# A helical binder at the hydrophobic groove of chorismate mutase

## The chemical problem of the site

The target was chorismate mutase from Sphingomonas, possibly one domain of it, an enzyme that converts chorismate to prephenate. The site sets two chemistries side by side. Leucine, isoleucine and phenylalanine side chains line a greasy groove between helices, while a neighbouring helix carries a dense run of arginines. A binder must therefore bury non-polar side chains in the groove and still place polar or acidic ones where the surface is charged.

Target sequence: MLMLPATAANAAATIDAATPIRVMHTRYEAAMSAANALDEAKLELGDSPADRQRETRYEEAMEAADAEGDALRTAIFYQVPTTWTDALILQYHITVAHGLHTPGKEPPHEAAALTTAIDTLFDFIATEVNVDHEAIGDRFKAATMRVWNRRRFRTAELEG

The starting design was a 65-residue minibinder with two helices joined by a loop. Its long first helix lay in the groove, with Leu14, Leu15 and Leu18 buried against target residues such as Leu88, Ile125 and Phe140. Its second helix set acidic residues near the arginines.

Starting design: MSSSSSDIELAVYLLLMLIIDIVQLQESRRRAEDGRRYAEYSFSPEDIKDLKDEVIEILKEGRRR

In silico complex, binder last:
Amino acid sequence: MLMLPATAANAAATIDAATPIRVMHTRYEAAMSAANALDEAKLELGDSPADRQRETRYEEAMEAADAEGDALRTAIFYQVPTTWTDALILQYHITVAHGLHTPGKEPPHEAAALTTAIDTLFDFIATEVNVDHEAIGDRFKAATMRVWNRRRFRTAELEG
Amino acid sequence: MSSSSSDIELAVYLLLMLIIDIVQLQESRRRAEDGRRYAEYSFSPEDIKDLKDEVIEILKEGRRR
Repeated sequence: MLMLPATAANAAATIDAATPIRVMHTRYEAAMSAANALDEAKLELGDSPADRQRETRYEEAMEAADAEGDALRTAIFYQVPTTWTDALILQYHITVAHGLHTPGKEPPHEAAALTTAIDTLFDFIATEVNVDHEAIGDRFKAATMRVWNRRRFRTAELEG
Repeated sequence: MSSSSSDIELAVYLLLMLIIDIVQLQESRRRAEDGRRYAEYSFSPEDIKDLKDEVIEILKEGRRR
């Protein structure tokens, strides 16, 4: 929602609903939007020396925006969700993060943050639906292993 | 309560997404360890249905009726 006067009044009315995860995610989206806008602006540049220098500045600004987005995702991973919206945001970043690095080459601090986020999200879900997370934790692990084994067997057959 | 029903639907979705992410990560790590080239495989519709059904059963058992 935009920060116009009426929007600001609505935001003030919902301050108790705004959470650290939602604030960080809004900033994350702004950083990604800024990076995308710079990428599009690069398409309009020519080959002049001035345009080459402008392209370098855009690329540096894009790298800074990407770095800010990465830092915000790491910060989000260490938050505890308090609403279902928080949980959905956390899951979005978990999904994005699992594809960011070559397997086995994740920086240790990012791998630790991701593991923390997964555990925290699982605990939030179990708490919100009144399920003893220890009682279902073994079932969840078993289901994961069954799916993983089935995919591995099917993949081996297709690849021959 | 009706909010409890909505909470169950959200829980199913999130747990399903978590299982998918974990399985994809494990498969990628195994392929890297075995020296195979990267091949990304999407879950089939049957895989998604089976995962969803399993998650629903896990939550039903844990909630006790």

Structures and binding effects alike were computed, not measured, and any of them may be mistaken. Each round altered the working design, and an edit was carried forward only if the result ranked better.

## Along the first helix and onto the second

The first round combined Ala11Pro and Gln24Glu, both on the binder's first helix. Ala11 lightly touched the target's Trp84, Ile125 and Val129; Gln24 hydrogen-bonded to and packed against His98. The pair was predicted to diminish binding severely, and the working design stayed unchanged. Neither new residue was placed with confidence. Proline tends to disrupt a helix, a likely contributor, but the share due to Glu24 cannot be separated.

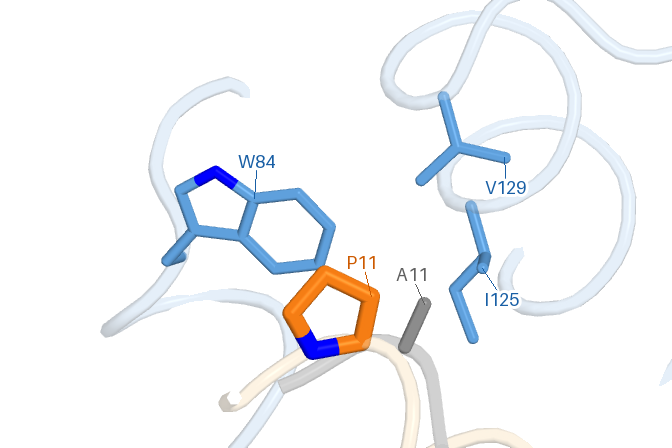
Close-up of Ala11Pro near the target's Trp84, Ile125 and Val129, with the old side chain gray, the new one orange and the target's residues blue. Dashes in these pictures mark polar contacts in a single prediction; the text goes by what most predictions agree on, which may be fewer bonds.

The next round joined Ile22Trp to Gln26Lys, farther along the same helix. Ile22 had rested on the target's Phe140 and Thr144, and Gln26 on Trp148. The double variant ranked level with the working design and was not kept. Trp22 now lay against Lys141 and Thr144, while Lys26 touched Met145 as well as Trp148. Contacts lost and gained probably came close to balancing.

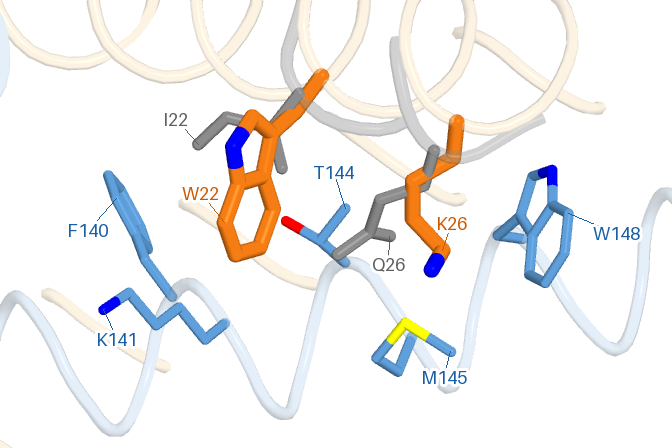
Close-up of Ile22Trp and Gln26Lys beside the target's Phe140, Lys141, Thr144, Met145 and Trp148.

Tyr13Leu and Leu51Phe were then made together. Tyr13, on the first helix, packed against the target's Leu88; Leu51, on the second, packed against Val147. The model judged this variant less likely to bind, so it was set aside. It gave neither new side chain a reliable position, and the contacts do not show which edit did the harm.

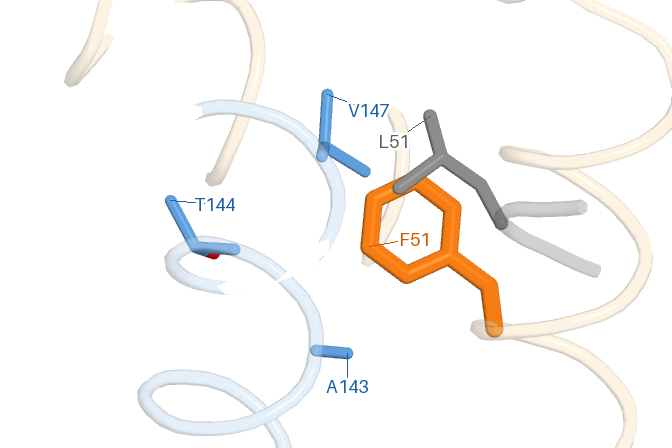
Close-up of Leu51Phe near the target's Ala143, Thr144 and Val147.

## The Pro103 edge and the arginine-rich helix

Arg29Tyr came near the end of the first helix, where Arg29 formed a salt bridge with the target's Glu106. The predicted binding was essentially unchanged, and arginine was retained. Tyr29 packed against Pro103 and Glu106 and hydrogen-bonded to Glu106. One polar contact with the acid had probably stood in for another.

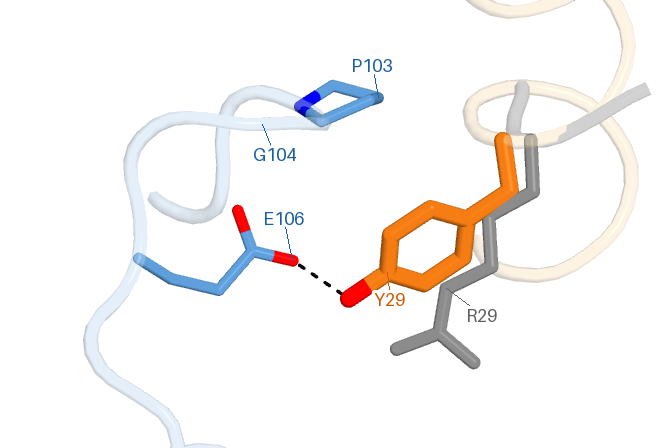
Close-up of Arg29Tyr beside the target's Pro103, Gly104 and Glu106.

Ala39Val fell in the loop between the helices, where Ala39 only grazed the target's Glu159. This edit, too, ranked about even with the working design, which stood. Val39 held no steady contact with the target, so there was little at this position to gain or lose.

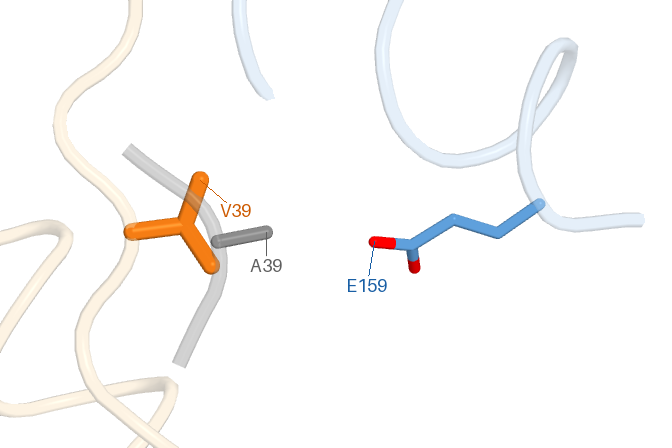
Close-up of Ala39Val near the target's Glu159.

Ala11Asn returned to position 11 as a single edit, at the same light contacts with the target's Trp84, Ile125 and Val129. By the model it was far less likely to bind, and alanine remained. Asn11 had no trustworthy placement. A larger, polar side chain probably suits this tight and mostly non-polar spot poorly.

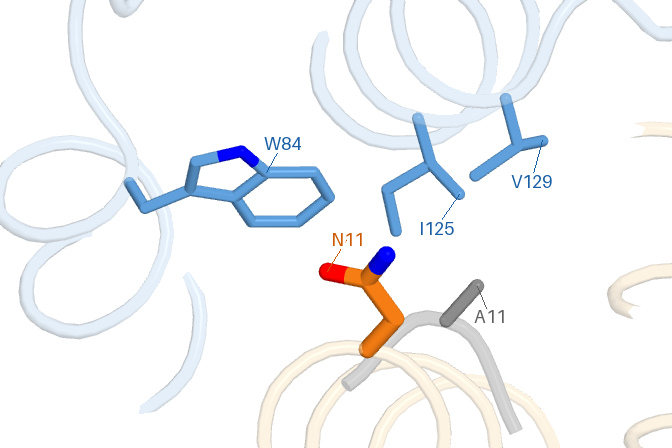
Close-up of Ala11Asn near the target's Trp84, Ile125 and Val129.

Glu27Asn removed a negative charge from the first helix, where Glu27 formed a salt bridge with the target's Arg151. The ranking hardly moved, and glutamate was kept. Asn27 made only slight contact with Trp148 and Arg151. The salt bridge may have contributed little, perhaps because it lay at the exposed edge.

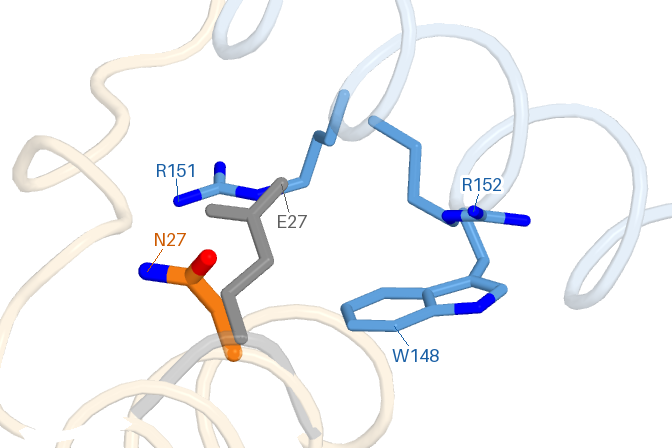
Close-up of Glu27Asn near the target's Trp148, Arg151 and Arg152.

Glu54Phe changed the second helix, where Glu54 formed salt bridges with the target's Arg139 and Arg146. It was predicted to diminish binding greatly and was rejected. The model could not place Phe54 convincingly. The probable reason is charge: phenylalanine cannot form a salt bridge with either arginine.

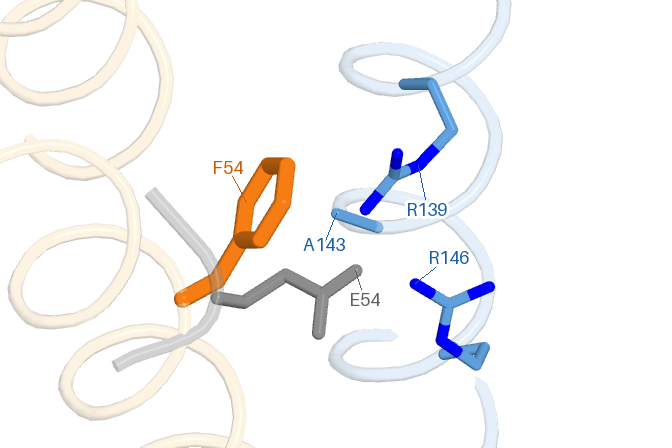
Close-up of Glu54Phe, the variant laid onto the earlier design's pose, with the target's Arg139, Ala143 and Arg146.

## The Gln91 face of the first helix

Met17Gln exchanged a non-polar side chain for a polar one on the first helix, where Met17 packed against the target's Gln91. This version ranked better and became the working design. Gln17 kept its contact with Gln91, and its side chain hydrogen-bonded to the backbone of the target's Leu2. Nearby, Tyr13 now packed on Leu2 and Leu4. The added hold on the target's N-terminal segment is the likeliest source of the predicted gain.

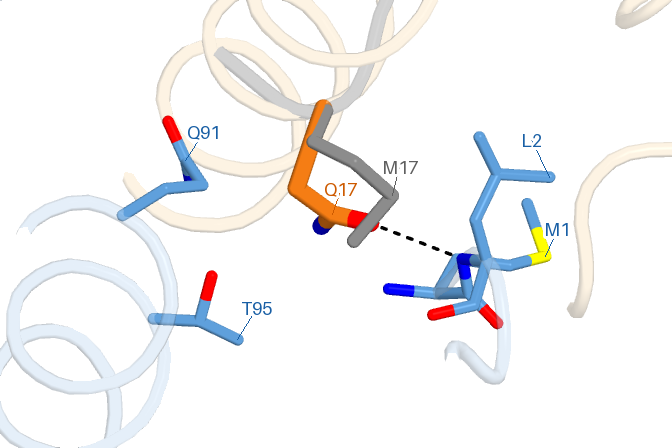
Close-up of Met17Gln beside the target's Met1, Leu2, Gln91 and Thr95.

Gln26Val was made in this new background, with Gln26 still against the target's Trp148. It was neither more nor less likely to bind, by the model, and glutamine stayed. Val26 covered Trp148 as well, though Tyr13 lost its contacts with Leu2 and Leu4. Either side chain can apparently cover the tryptophan's ring.

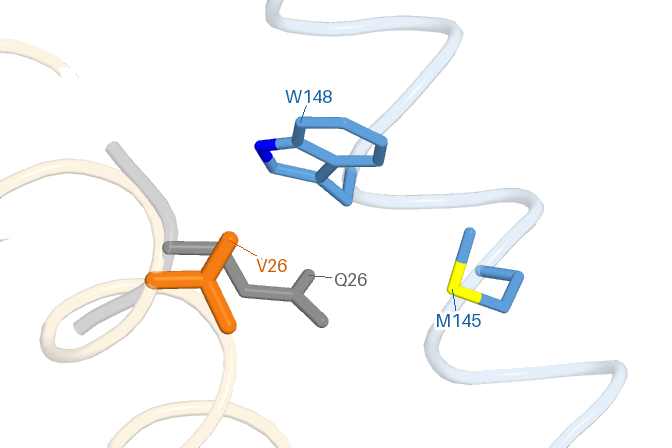
Close-up of Gln26Val beside the target's Met145 and Trp148.

Arg29Gly revisited the end of the helix, where Arg29 now only brushed the target's Pro103. The variant ranked worse and was dropped. Gly29 grazed Pro103 in the same way, but Tyr13 and Leu16 lost their contacts with Leu2, and Tyr13 also left Leu4. Because glycine loosens helices, a less rigid first helix may be to blame.

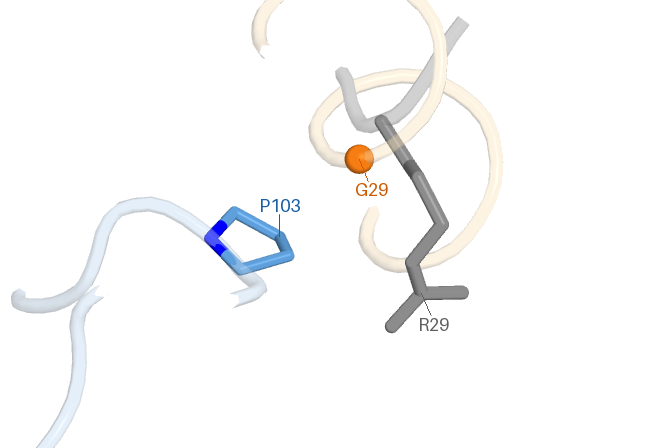
Close-up of Arg29Gly near the target's Pro103.

## The connecting loop and the second helix

Tyr41Ile lay in the binder's loop. Tyr41 made a backbone hydrogen bond to the target's Arg151 and packed on Thr155 and Leu158. The edit was predicted to boost binding, and it was carried forward. Ile41 packed on Arg151, while Glu27 lost its contacts with Arg151 and Trp148. With more contacts listed as lost than gained, they do not explain the improvement.

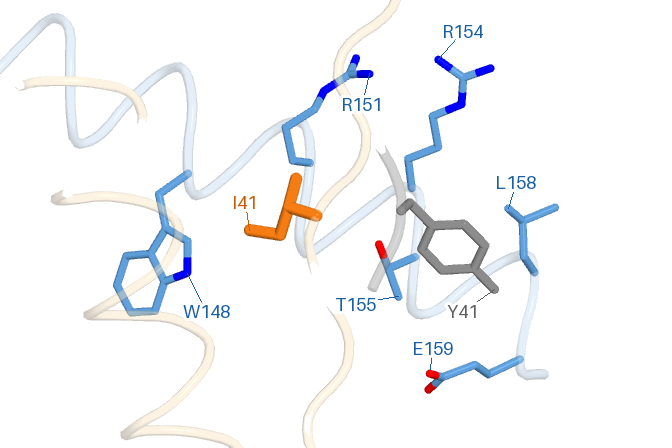
Close-up of Tyr41Ile near the target's Trp148, Arg151, Arg154, Thr155, Leu158 and Glu159.

Ser3Val and Ile58Leu followed as a pair. Ser3, before the first helix, hydrogen-bonded through its side chain to the backbone of the target's Glu128; Ile58, on the second helix, packed on Ile136 and Arg139. Together they ranked better and entered the working design. Val3 packed on Val129, Leu58 on Arg139 and Phe140, and Tyr13 gained a hydrogen bond to the backbone of Leu2. Extra non-polar contact may have helped, but the credit cannot be divided.

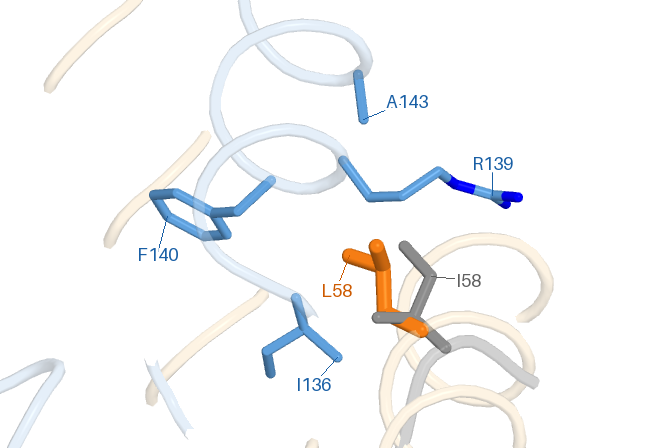
Close-up of Ile58Leu beside the target's Ile136, Arg139, Phe140 and Ala143.

## From His98 to the Val131 loop

Gln24Arg tested position 24 alone, where Gln24 packed against the target's His98. The model rated it far less likely to bind, and glutamine stayed. Arg24 held no steady contact with the target, and Tyr13 lost its contacts with Leu2. A longer, charged side chain probably fits poorly against His98.

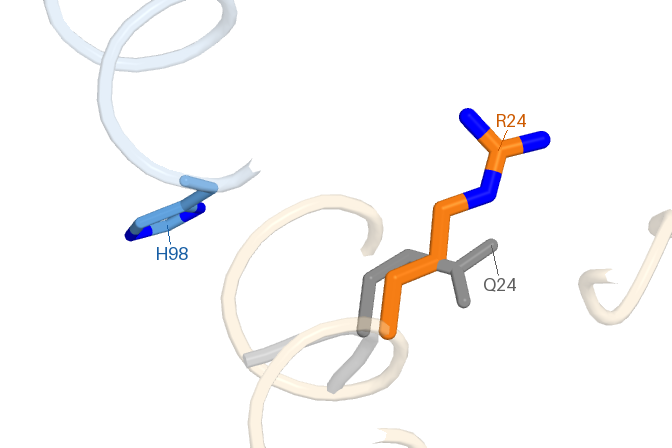
Close-up of Gln24Arg near the target's His98.

Arg63Leu altered the tail of the second helix, where the side chain of Arg63 hydrogen-bonded to the backbone of the target's Val129 and packed on Val131. Predicted binding was much the same, and arginine was retained. Leu63 kept the packing on Val131 without the hydrogen bond, so that bond was probably not decisive.

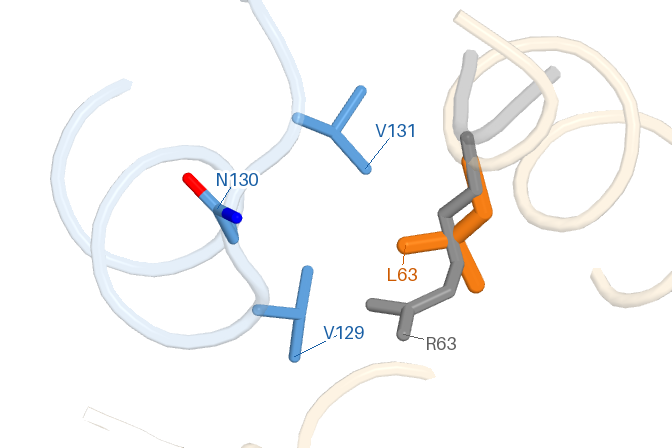
Close-up of Arg63Leu beside the target's Val129, Asn130 and Val131.

Asp21Ile was coupled with Gly62Ala. On the first helix, Asp21 hydrogen-bonded to the target's Gln91 and Thr95; on the second, Gly62 grazed Val131, Asp132 and Ile136. The pair ranked worse and was not adopted. Ile21 packed on Thr95 and His98, and Ala62 on Val131. Losing Asp21's hydrogen bonds is a plausible cause, though Ala62 could have contributed.

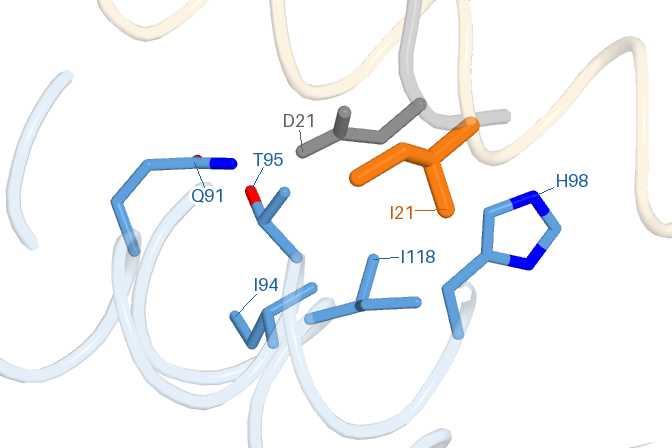
Close-up of Asp21Ile beside the target's Gln91, Ile94, Thr95, His98 and Ile118.

Ile19Tyr enlarged a residue on the first helix that packed on the target's Phe140 and Thr144. The result was less likely to bind, by the model, and isoleucine remained. Tyr19 packed on Phe140 and Ala143, but Leu15 lost Phe140 and Ile22 lost Thr144. The bulkier ring probably disturbed its neighbours' packing.

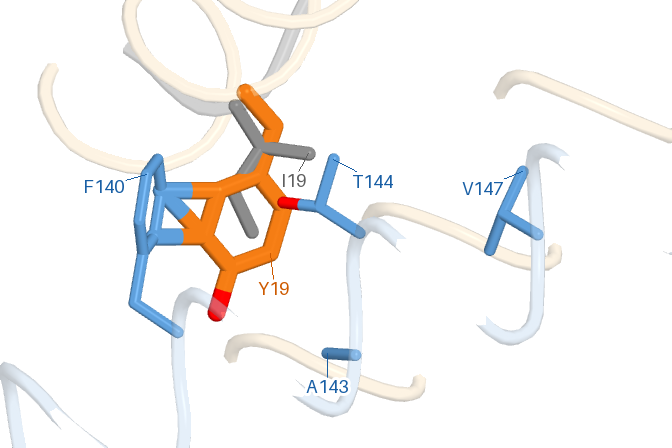
Close-up of Ile19Tyr beside the target's Phe140, Ala143, Thr144 and Val147.

## The resulting design

The best design overall carried Ser3Val, Met17Gln, Tyr41Ile and Ile58Leu. It ranked far better than the start, and the model placed its interface with confidence.

Final design: MSVSSSDIELAVYLLLQLIIDIVQLQESRRRAEDGRRYAEISFSPEDIKDLKDEVIELLKEGRRR

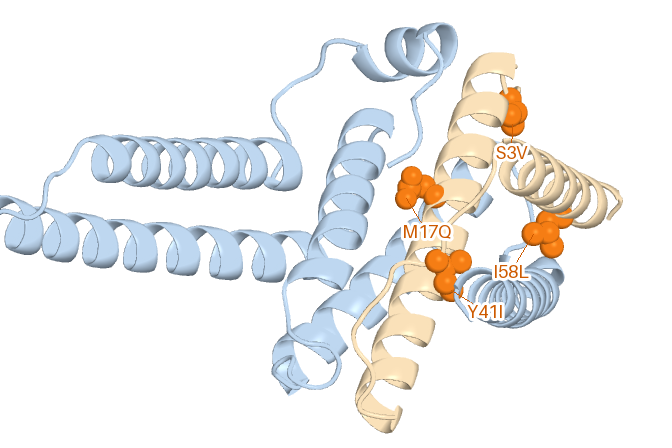
The whole final complex, with the target pale blue, the binder pale orange and the side chains that differ from the start shown as orange spheres.

## What this target wants from a binder

The predictions favor a first helix that fills the groove with Leu14, Leu15, Leu18, Ile19 and Ile22. Of these, only two were varied: tyrosine at 19 ranked worse, while tryptophan at 22 was tolerated alongside Lys26. Position 11 calls for a small side chain such as alanine; asparagine there fared far worse, as did proline in a paired edit.

Polar residues matter at particular points. Gln17 is favored for reaching Leu2's backbone, and an uncharged glutamine at 24 for meeting His98. Asp21 seems worth keeping for Gln91 and Thr95, though it was tested only in a pair, as was Tyr13, which touches the N-terminal segment.

Near the arginines, Glu54 is favored over phenylalanine, although its salt bridges are absent from the final predicted contacts. Not every charge counts equally: Glu27 and Arg63 could each be replaced with little predicted change. Position 29 accepted arginine or tyrosine but not glycine, and position 26 accepted valine.

Isoleucine is preferred at 41, for reasons the contacts leave open, and Val3 with Leu58 is favored as a pair. Above all, the predictions advise against bulk or polarity at tight helix contacts, and against giving up acidic residues that face arginines without testing each one.